Shaping a minibinder against a DinB family protein

A tryptophan sits in a helix of our target, a DinB family protein from the Bacteroidota/Chlorobiota group, offering its broad ring beside a methionine and a phenylalanine. What should a 68-residue minibinder set against this patch and its surroundings? Every structure and binding outcome we discuss comes from computation, and none has been measured.

Target sequence: MLSTRLFRELYHHMEWADAEVWRAISQTAEAEGDQALHDKLYHTHATQRVFLQLWSGESIDRYDPSRFSSLKEIYEWVQSYHDNATQFLSSLNDADLDNPLLIPWSRMFERALGKPPEPTTLGETLFQVANHTTYHRGQINSRLRELGGEPPLVDYIAWIWGGRPEPVWKSY

Starting binder: MSVREIKKEMYRIAEETFGDDMSDEVDNALTFMVIFVDDDSEKNLEEAEYYLEEVLRLKREYLRKNGR

Folding the sequences together gives this model.
């Protein structure tokens, strides 16, 4: 049974892990010029933002390849996401997690499936964002190492063992 | 064309052709590309090419309606 307490924990970890990875990015000289890293960071955080906008009933940001001229701009965008996501989660009750959620772009996936997509709930999409971010953070860390950076240990269990440290968002 | 190049072309067409007059169909295609089509796998390249052609079709229809 999913609960808002569990999701607040998952998202608290996600923020800490994102902050730790971004610190390593800021310390990696080759990161700024790397298009592959830029694209993966934009994709990962755009997905976070789009779902938050959907949950909040806001207009969905369109893809805009010129939106960010630097990793610093993406970094600041990520910080604002986590602040807003924390606020959104604080407003939820456990019963809200079972609410159906219509995803406007899900019909585009129908072609690949050969059938209409099955319905989803708010809680399922909350989990999707955390799970999706973890998947791509692994790819980001792999690329960071290829660029000579030092990816941090950001496993969920390591966060718990460390006492659930607060995320640290230093100046980029 | 790579998936990255196709996404940029879709964005360029959407902004230059439709601007604020953009339909939900075009808008949802752009969102889908951001969320689900994220590497140059053969499957993703096929999906990206399909949606680029759909945006081009919608561009042709839009321009025809506006006397072009």

That tryptophan is the target's W105. The binder's second helix lies across it, the first runs past target D39 and the loop around Y63, and the third meets target M108 and R111. Every change is made to the binder, and each variant is built from and compared with the incumbent, the best design so far.

1. Binder Y11 rests on target Y63, D64 and P65, binder F36 lies against target W105, and binder E46 grazes target R111. What is your verdict on Y11D/F36K/E46D: a help, a hindrance, or neither? Prediction: a large hindrance, so we keep the starting design. The variant cannot be placed reliably on the target. Trading two aromatic rings for charges probably removes useful packing.

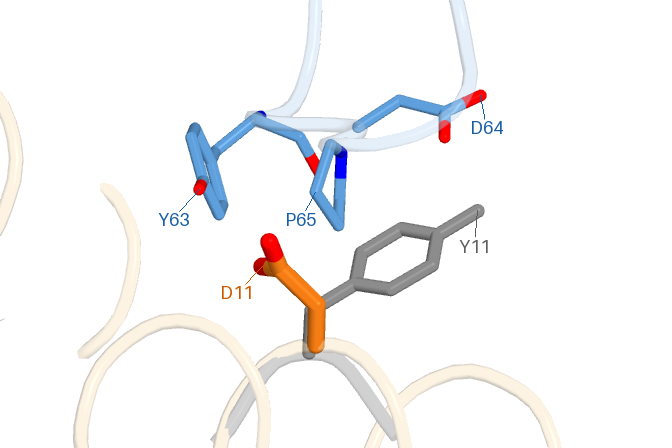
Y11D, laid onto the earlier design's pose, with the old side chain gray, the new one orange, and target Y63, D64 and P65 blue. Here and below, any dashes link polar atoms that lie close in one sampled model; the description keeps to bonds found in a majority of the models.

2. Binder K7 leans on target Y63, the binder's loop residue M22 meets target R62, and binder E25 brushes target M108. How does K7R/M22A/E25Q compare with the incumbent? Prediction: it probably underperforms by a wide margin. No dependable arrangement emerges. Alanine may leave R62 without a packing partner, but we cannot separate the three changes.

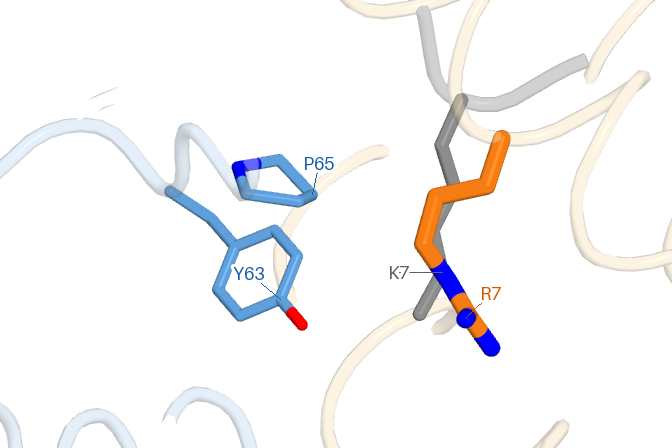
K7R with target Y63 and P65.

3. Now take binder E25 alone, in the second helix at the fringe of target M108. Is E25D neutral for binding? Prediction: yes, neutral, and it is not kept. The aspartate forms a salt bridge with target R107, while binder F36 loses its contact with target W105. Gain and loss may cancel.

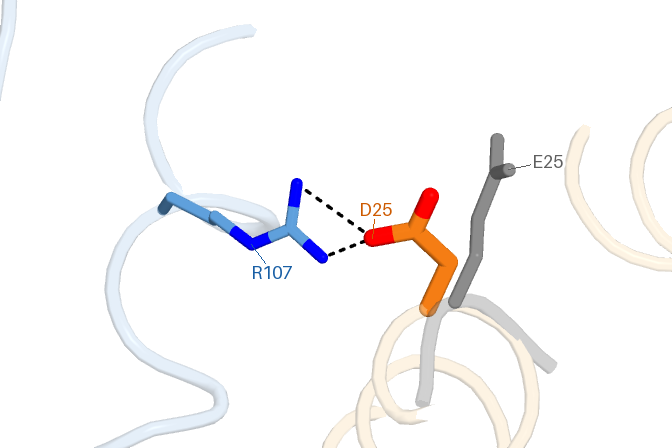
E25D with target R107.

4. Binder R4 hydrogen-bonds to target Q35 and forms a salt bridge with D39. Binder M22 touches target R62, and binder F32 covers target M108 and F109. What does R4G/M22Q/F32R do to affinity? Prediction: lowers it sharply. The model settles on no clear complex. Removing a salt bridge and pushing a charge into a hydrophobic patch are both plausible causes.

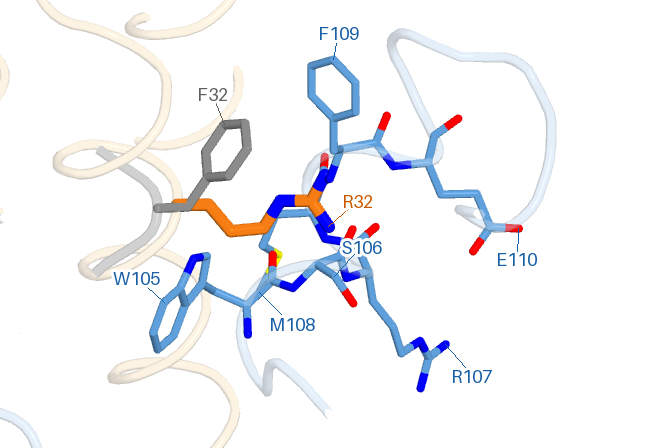
F32R, laid onto the earlier design's pose, with target W105 through E110.

5. Return to the binder's loop, where M22 lies along target R62. Would you call M22F a help, a hindrance, or neither? Prediction: neither, really, so methionine stays. The ring keeps the R62 contact, binder Y11 also reaches that arginine, and binder L30 meets target Y63. Either large hydrophobic side chain seems adequate here.

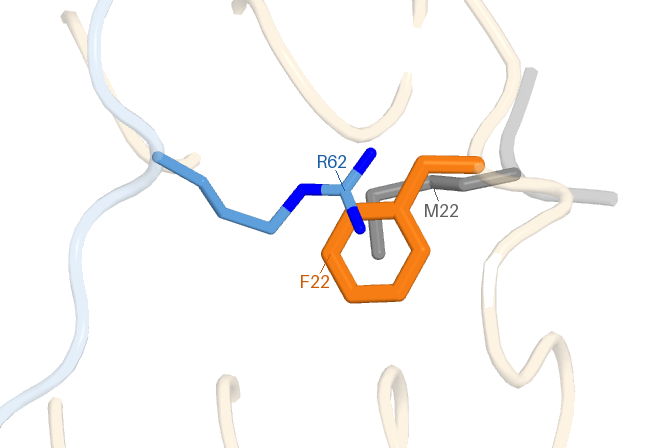
M22F with target R62.

6. Binder R4 engages target Q35 and D39, binder F36 touches target W105, and binder E46 skims target R111. How would you rate R4H/F36L/E46K against the incumbent? Prediction: it probably matches it, and the incumbent stands. Histidine hydrogen-bonds to D39, leucine only grazes target H43, and lysine finds no lasting partner. Binder M33 and V34 gain packing, while binder I35 loses target V50 and binder D38 loses its salt bridge to target K40. Histidine may preserve enough of arginine's polar role.

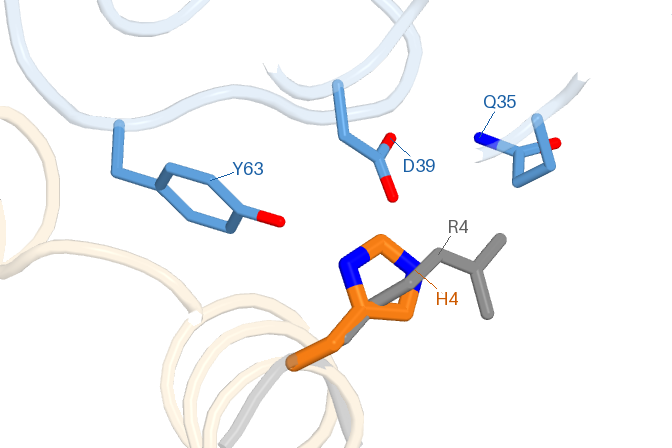
R4H with target Q35, D39 and Y63.

7. Binder E46, in the third helix, hardly reaches target R111. Is E46D a neutral change? Prediction: yes, and we leave it behind. The shorter acid makes no consistent target contact. This suggests that the trouble in variant 1 lies with Y11D, F36K or both.

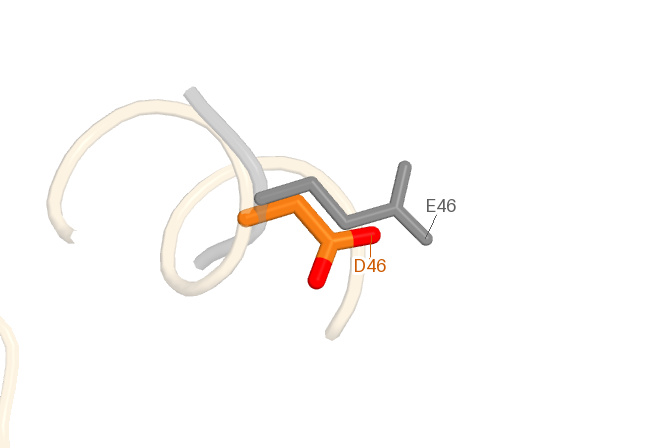
E46D, with no target residue close enough to draw.

8. Binder I35, in the second helix, nestles among target T47, V50 and W105. What does I35S do to affinity? Prediction: lowers it greatly. The binder's placement becomes uncertain, and this time a single change is responsible. A small polar serine presumably cannot satisfy this largely nonpolar pocket.

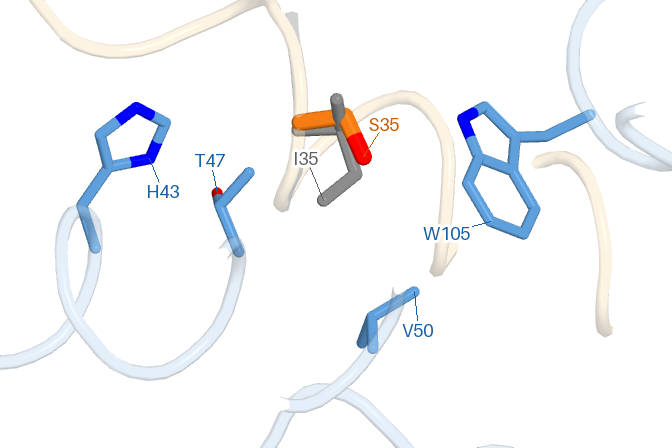
I35S with target H43, T47, V50 and W105.

9. In the first helix, binder R4 bonds to target Q35 and D39. Does R4W help, hinder, or do neither? Prediction: it hinders. No trustworthy pose is found. Tryptophan has bulk but no positive charge, and probably suits the acidic D39 poorly.

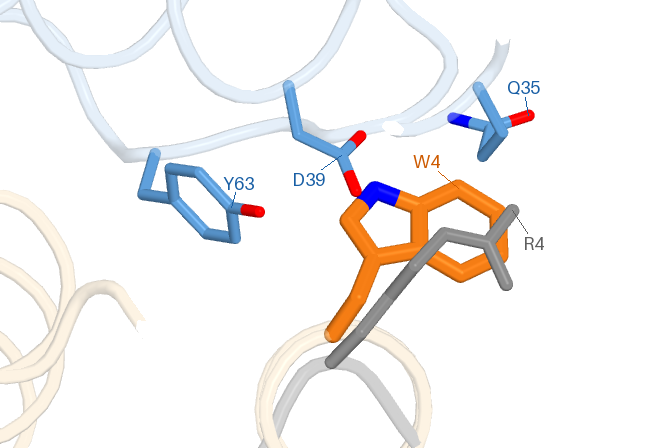
R4W with target Q35, D39 and Y63.

10. Binder D27, in the second helix, makes only glancing contact with target R62. How does D27K fare against the incumbent? Prediction: it probably outperforms it by a wide margin, and becomes the new incumbent. The lysine sits near R62, positive beside positive, so its own contact does not explain the gain. Elsewhere, binder R4 adds packing on target D39, binder Y11 reaches R62, and binder K7 moves from target Y63 to P65. The first helix may be seated better.

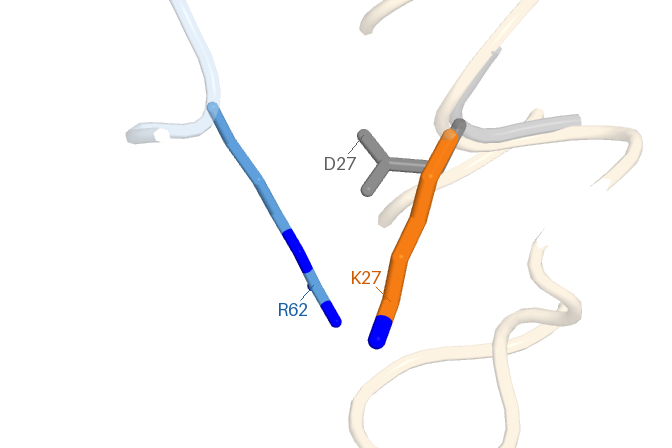
D27K with target R62.

11. Binder N28, in the second helix, lies against target P104 and W105 and hydrogen-bonds to the P104 backbone. Is N28D neutral for binding? Prediction: yes, so asparagine stays. Aspartate keeps the packing and gains a salt bridge with target R107, but the backbone bond goes, and binder K8 leaves target P65. One polar link appears to replace another.

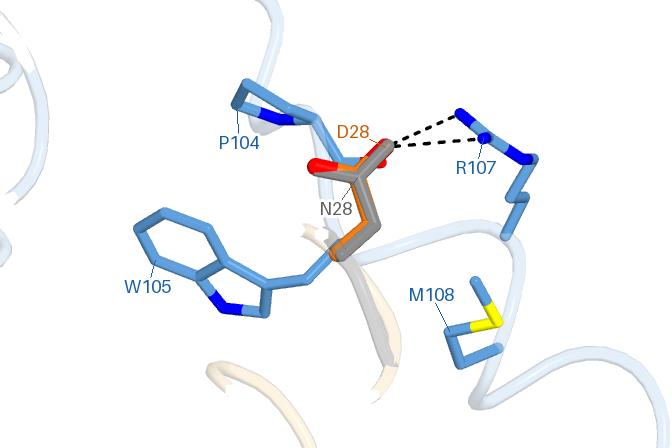
N28D with target P104, W105, R107 and M108.

12. Binder K7 now touches target P65, binder Y11 spans target R62 through P65, and binder F36 meets target F109. What does K7L/Y11F/F36I do to affinity? Prediction: lowers it steeply. Phenylalanine holds Y63 through P65 but not R62, while leucine and isoleucine scarcely reach the target. Binder K8 and M22 lose their packing, and binder D38 its salt bridge. The cost may be spread across the interface, and no single change can be blamed.

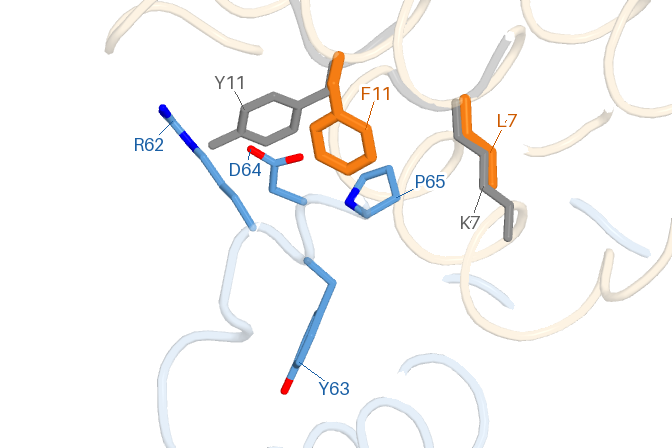
Y11F and K7L with target R62, Y63, D64 and P65.

13. The binder's loop residue S23 has no regular target partner, and its K27 sits near target R62. Binder V34 touches target Y63 and bonds through its backbone to target H43. Your verdict on S23D/K27Y/V34I: help, hindrance, or neither? Prediction: a large hindrance. Aspartate stays unengaged, isoleucine keeps valine's contacts, and tyrosine lies against target I60 and R62, bonding to the I60 backbone. Binder R4 loses its packing on target D39. These contacts hardly explain the drop, though giving up the favorable lysine may contribute.

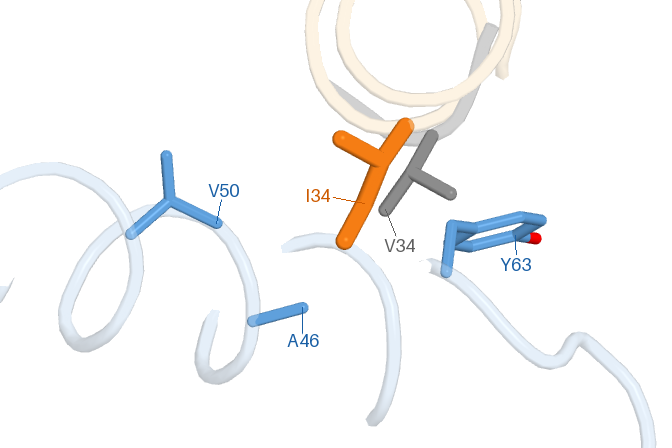
V34I with target A46, V50 and Y63.

14. Binder R4 rests against target Q35 and D39, pairing with the latter's charge. How does R4A measure up to the incumbent? Prediction: it probably falls far short. Alanine merely brushes target D39 and Y63, and a new hydrogen bond from binder Y11 to target D64 does not compensate. Considering glycine, histidine and tryptophan too, we can infer that a polar link to D39 matters.

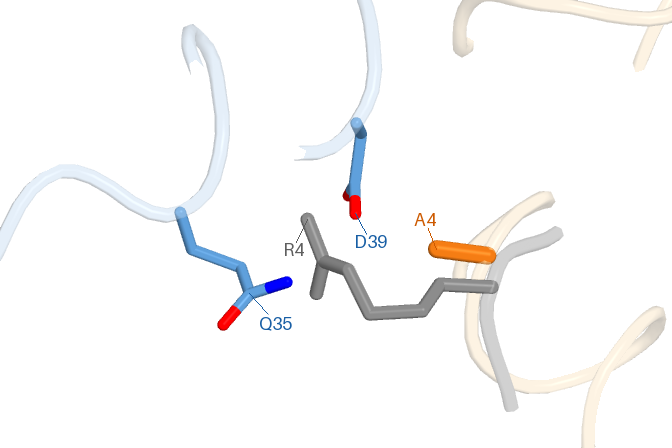
R4A with target Q35 and D39.

15. Look again at binder I35, among target T47, V50 and W105. Is I35V neutral? Prediction: no, it is beneficial, and it joins D27K in the incumbent. Valine keeps the same partners and binder F32 gains contact with W105, though binder R4 loses some packing. Unlike serine, valine stays hydrophobic, and being smaller than isoleucine may let the helix settle closer.

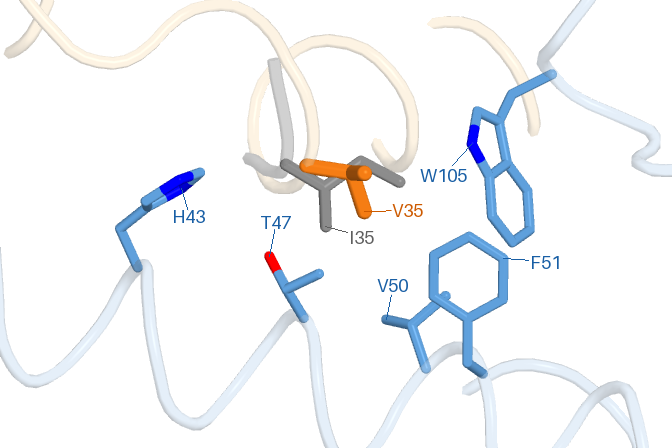
I35V with target H43, T47, V50, F51 and W105.

16. With valine in place, binder N28 still contacts target P104 and W105 and bonds to the P104 backbone. What does N28D do to affinity now? Prediction: nothing meaningful, and it is not adopted. The packing persists, and a salt bridge to target R107 again replaces the backbone bond, apparently an even trade.

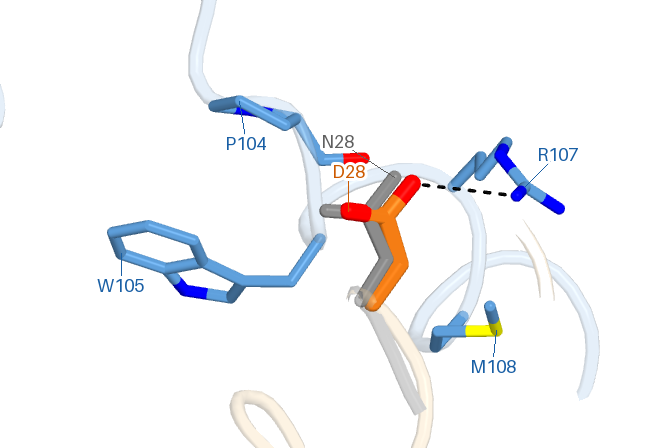
N28D with target P104, W105, R107 and M108.

17. Along the second helix, binder E25 and A29 only skim target M108, while binder V34 contacts target Y63 and H43. Is E25D/A29I/V34L a help, a hindrance, or neither? Prediction: a help, and all three changes are kept. Aspartate pairs with target R107, and isoleucine presses on M108. Leucine retains the backbone bond to H43 and spreads across target Y42, A46, D61, R62 and Y63. Since E25D alone is neutral in variant 3, added hydrophobic packing is the likelier cause, though neither A29I nor V34L is tested alone.

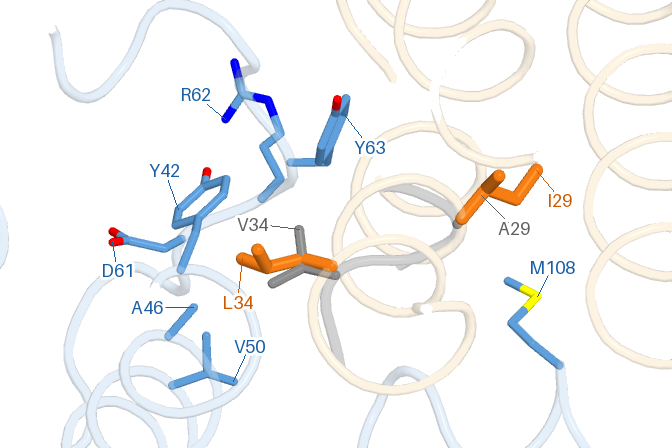
V34L and A29I with target Y42, A46, D61, R62, Y63 and M108.

The best design overall carries E25D/D27K/A29I/V34L/I35V. It is predicted to bind far better than the start, with a confidently modelled interface.

Final binder: MSVREIKKEMYRIAEETFGDDMSDDVKNILTFMLVFVDDDSEKNLEEAEYYLEEVLRLKREYLRKNGR

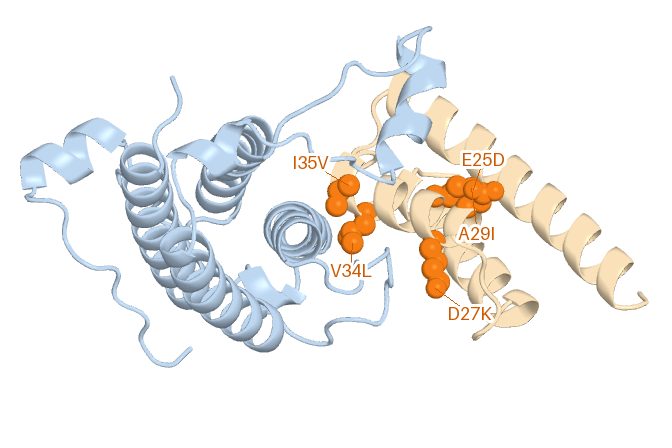
The whole final complex, with the target pale blue, the binder pale orange, and side chains that differ from the start as orange spheres.

So what does this target want? The predictions favor a hydrophobic face on the binder's second helix, with valine at 35 against target T47, V50 and W105, and phenylalanine retained at 32 over target W105, M108 and F109. Binder L34, I29 and D25 are favored as a set. Lysine at 27 is strongly favored, for reasons the contacts leave unclear.

Around that face, the favored designs keep binder R4 for a polar link to target D39, Y11 along the target's Y63 loop, and a large hydrophobic side chain at 22 beside target R62. The predictions argue against serine at 35 and alanine or tryptophan at 4 and, less certainly, against charges in place of the binder's aromatic residues at 11, 32 and 36. A salt bridge to target R107 brings no predicted gain by itself.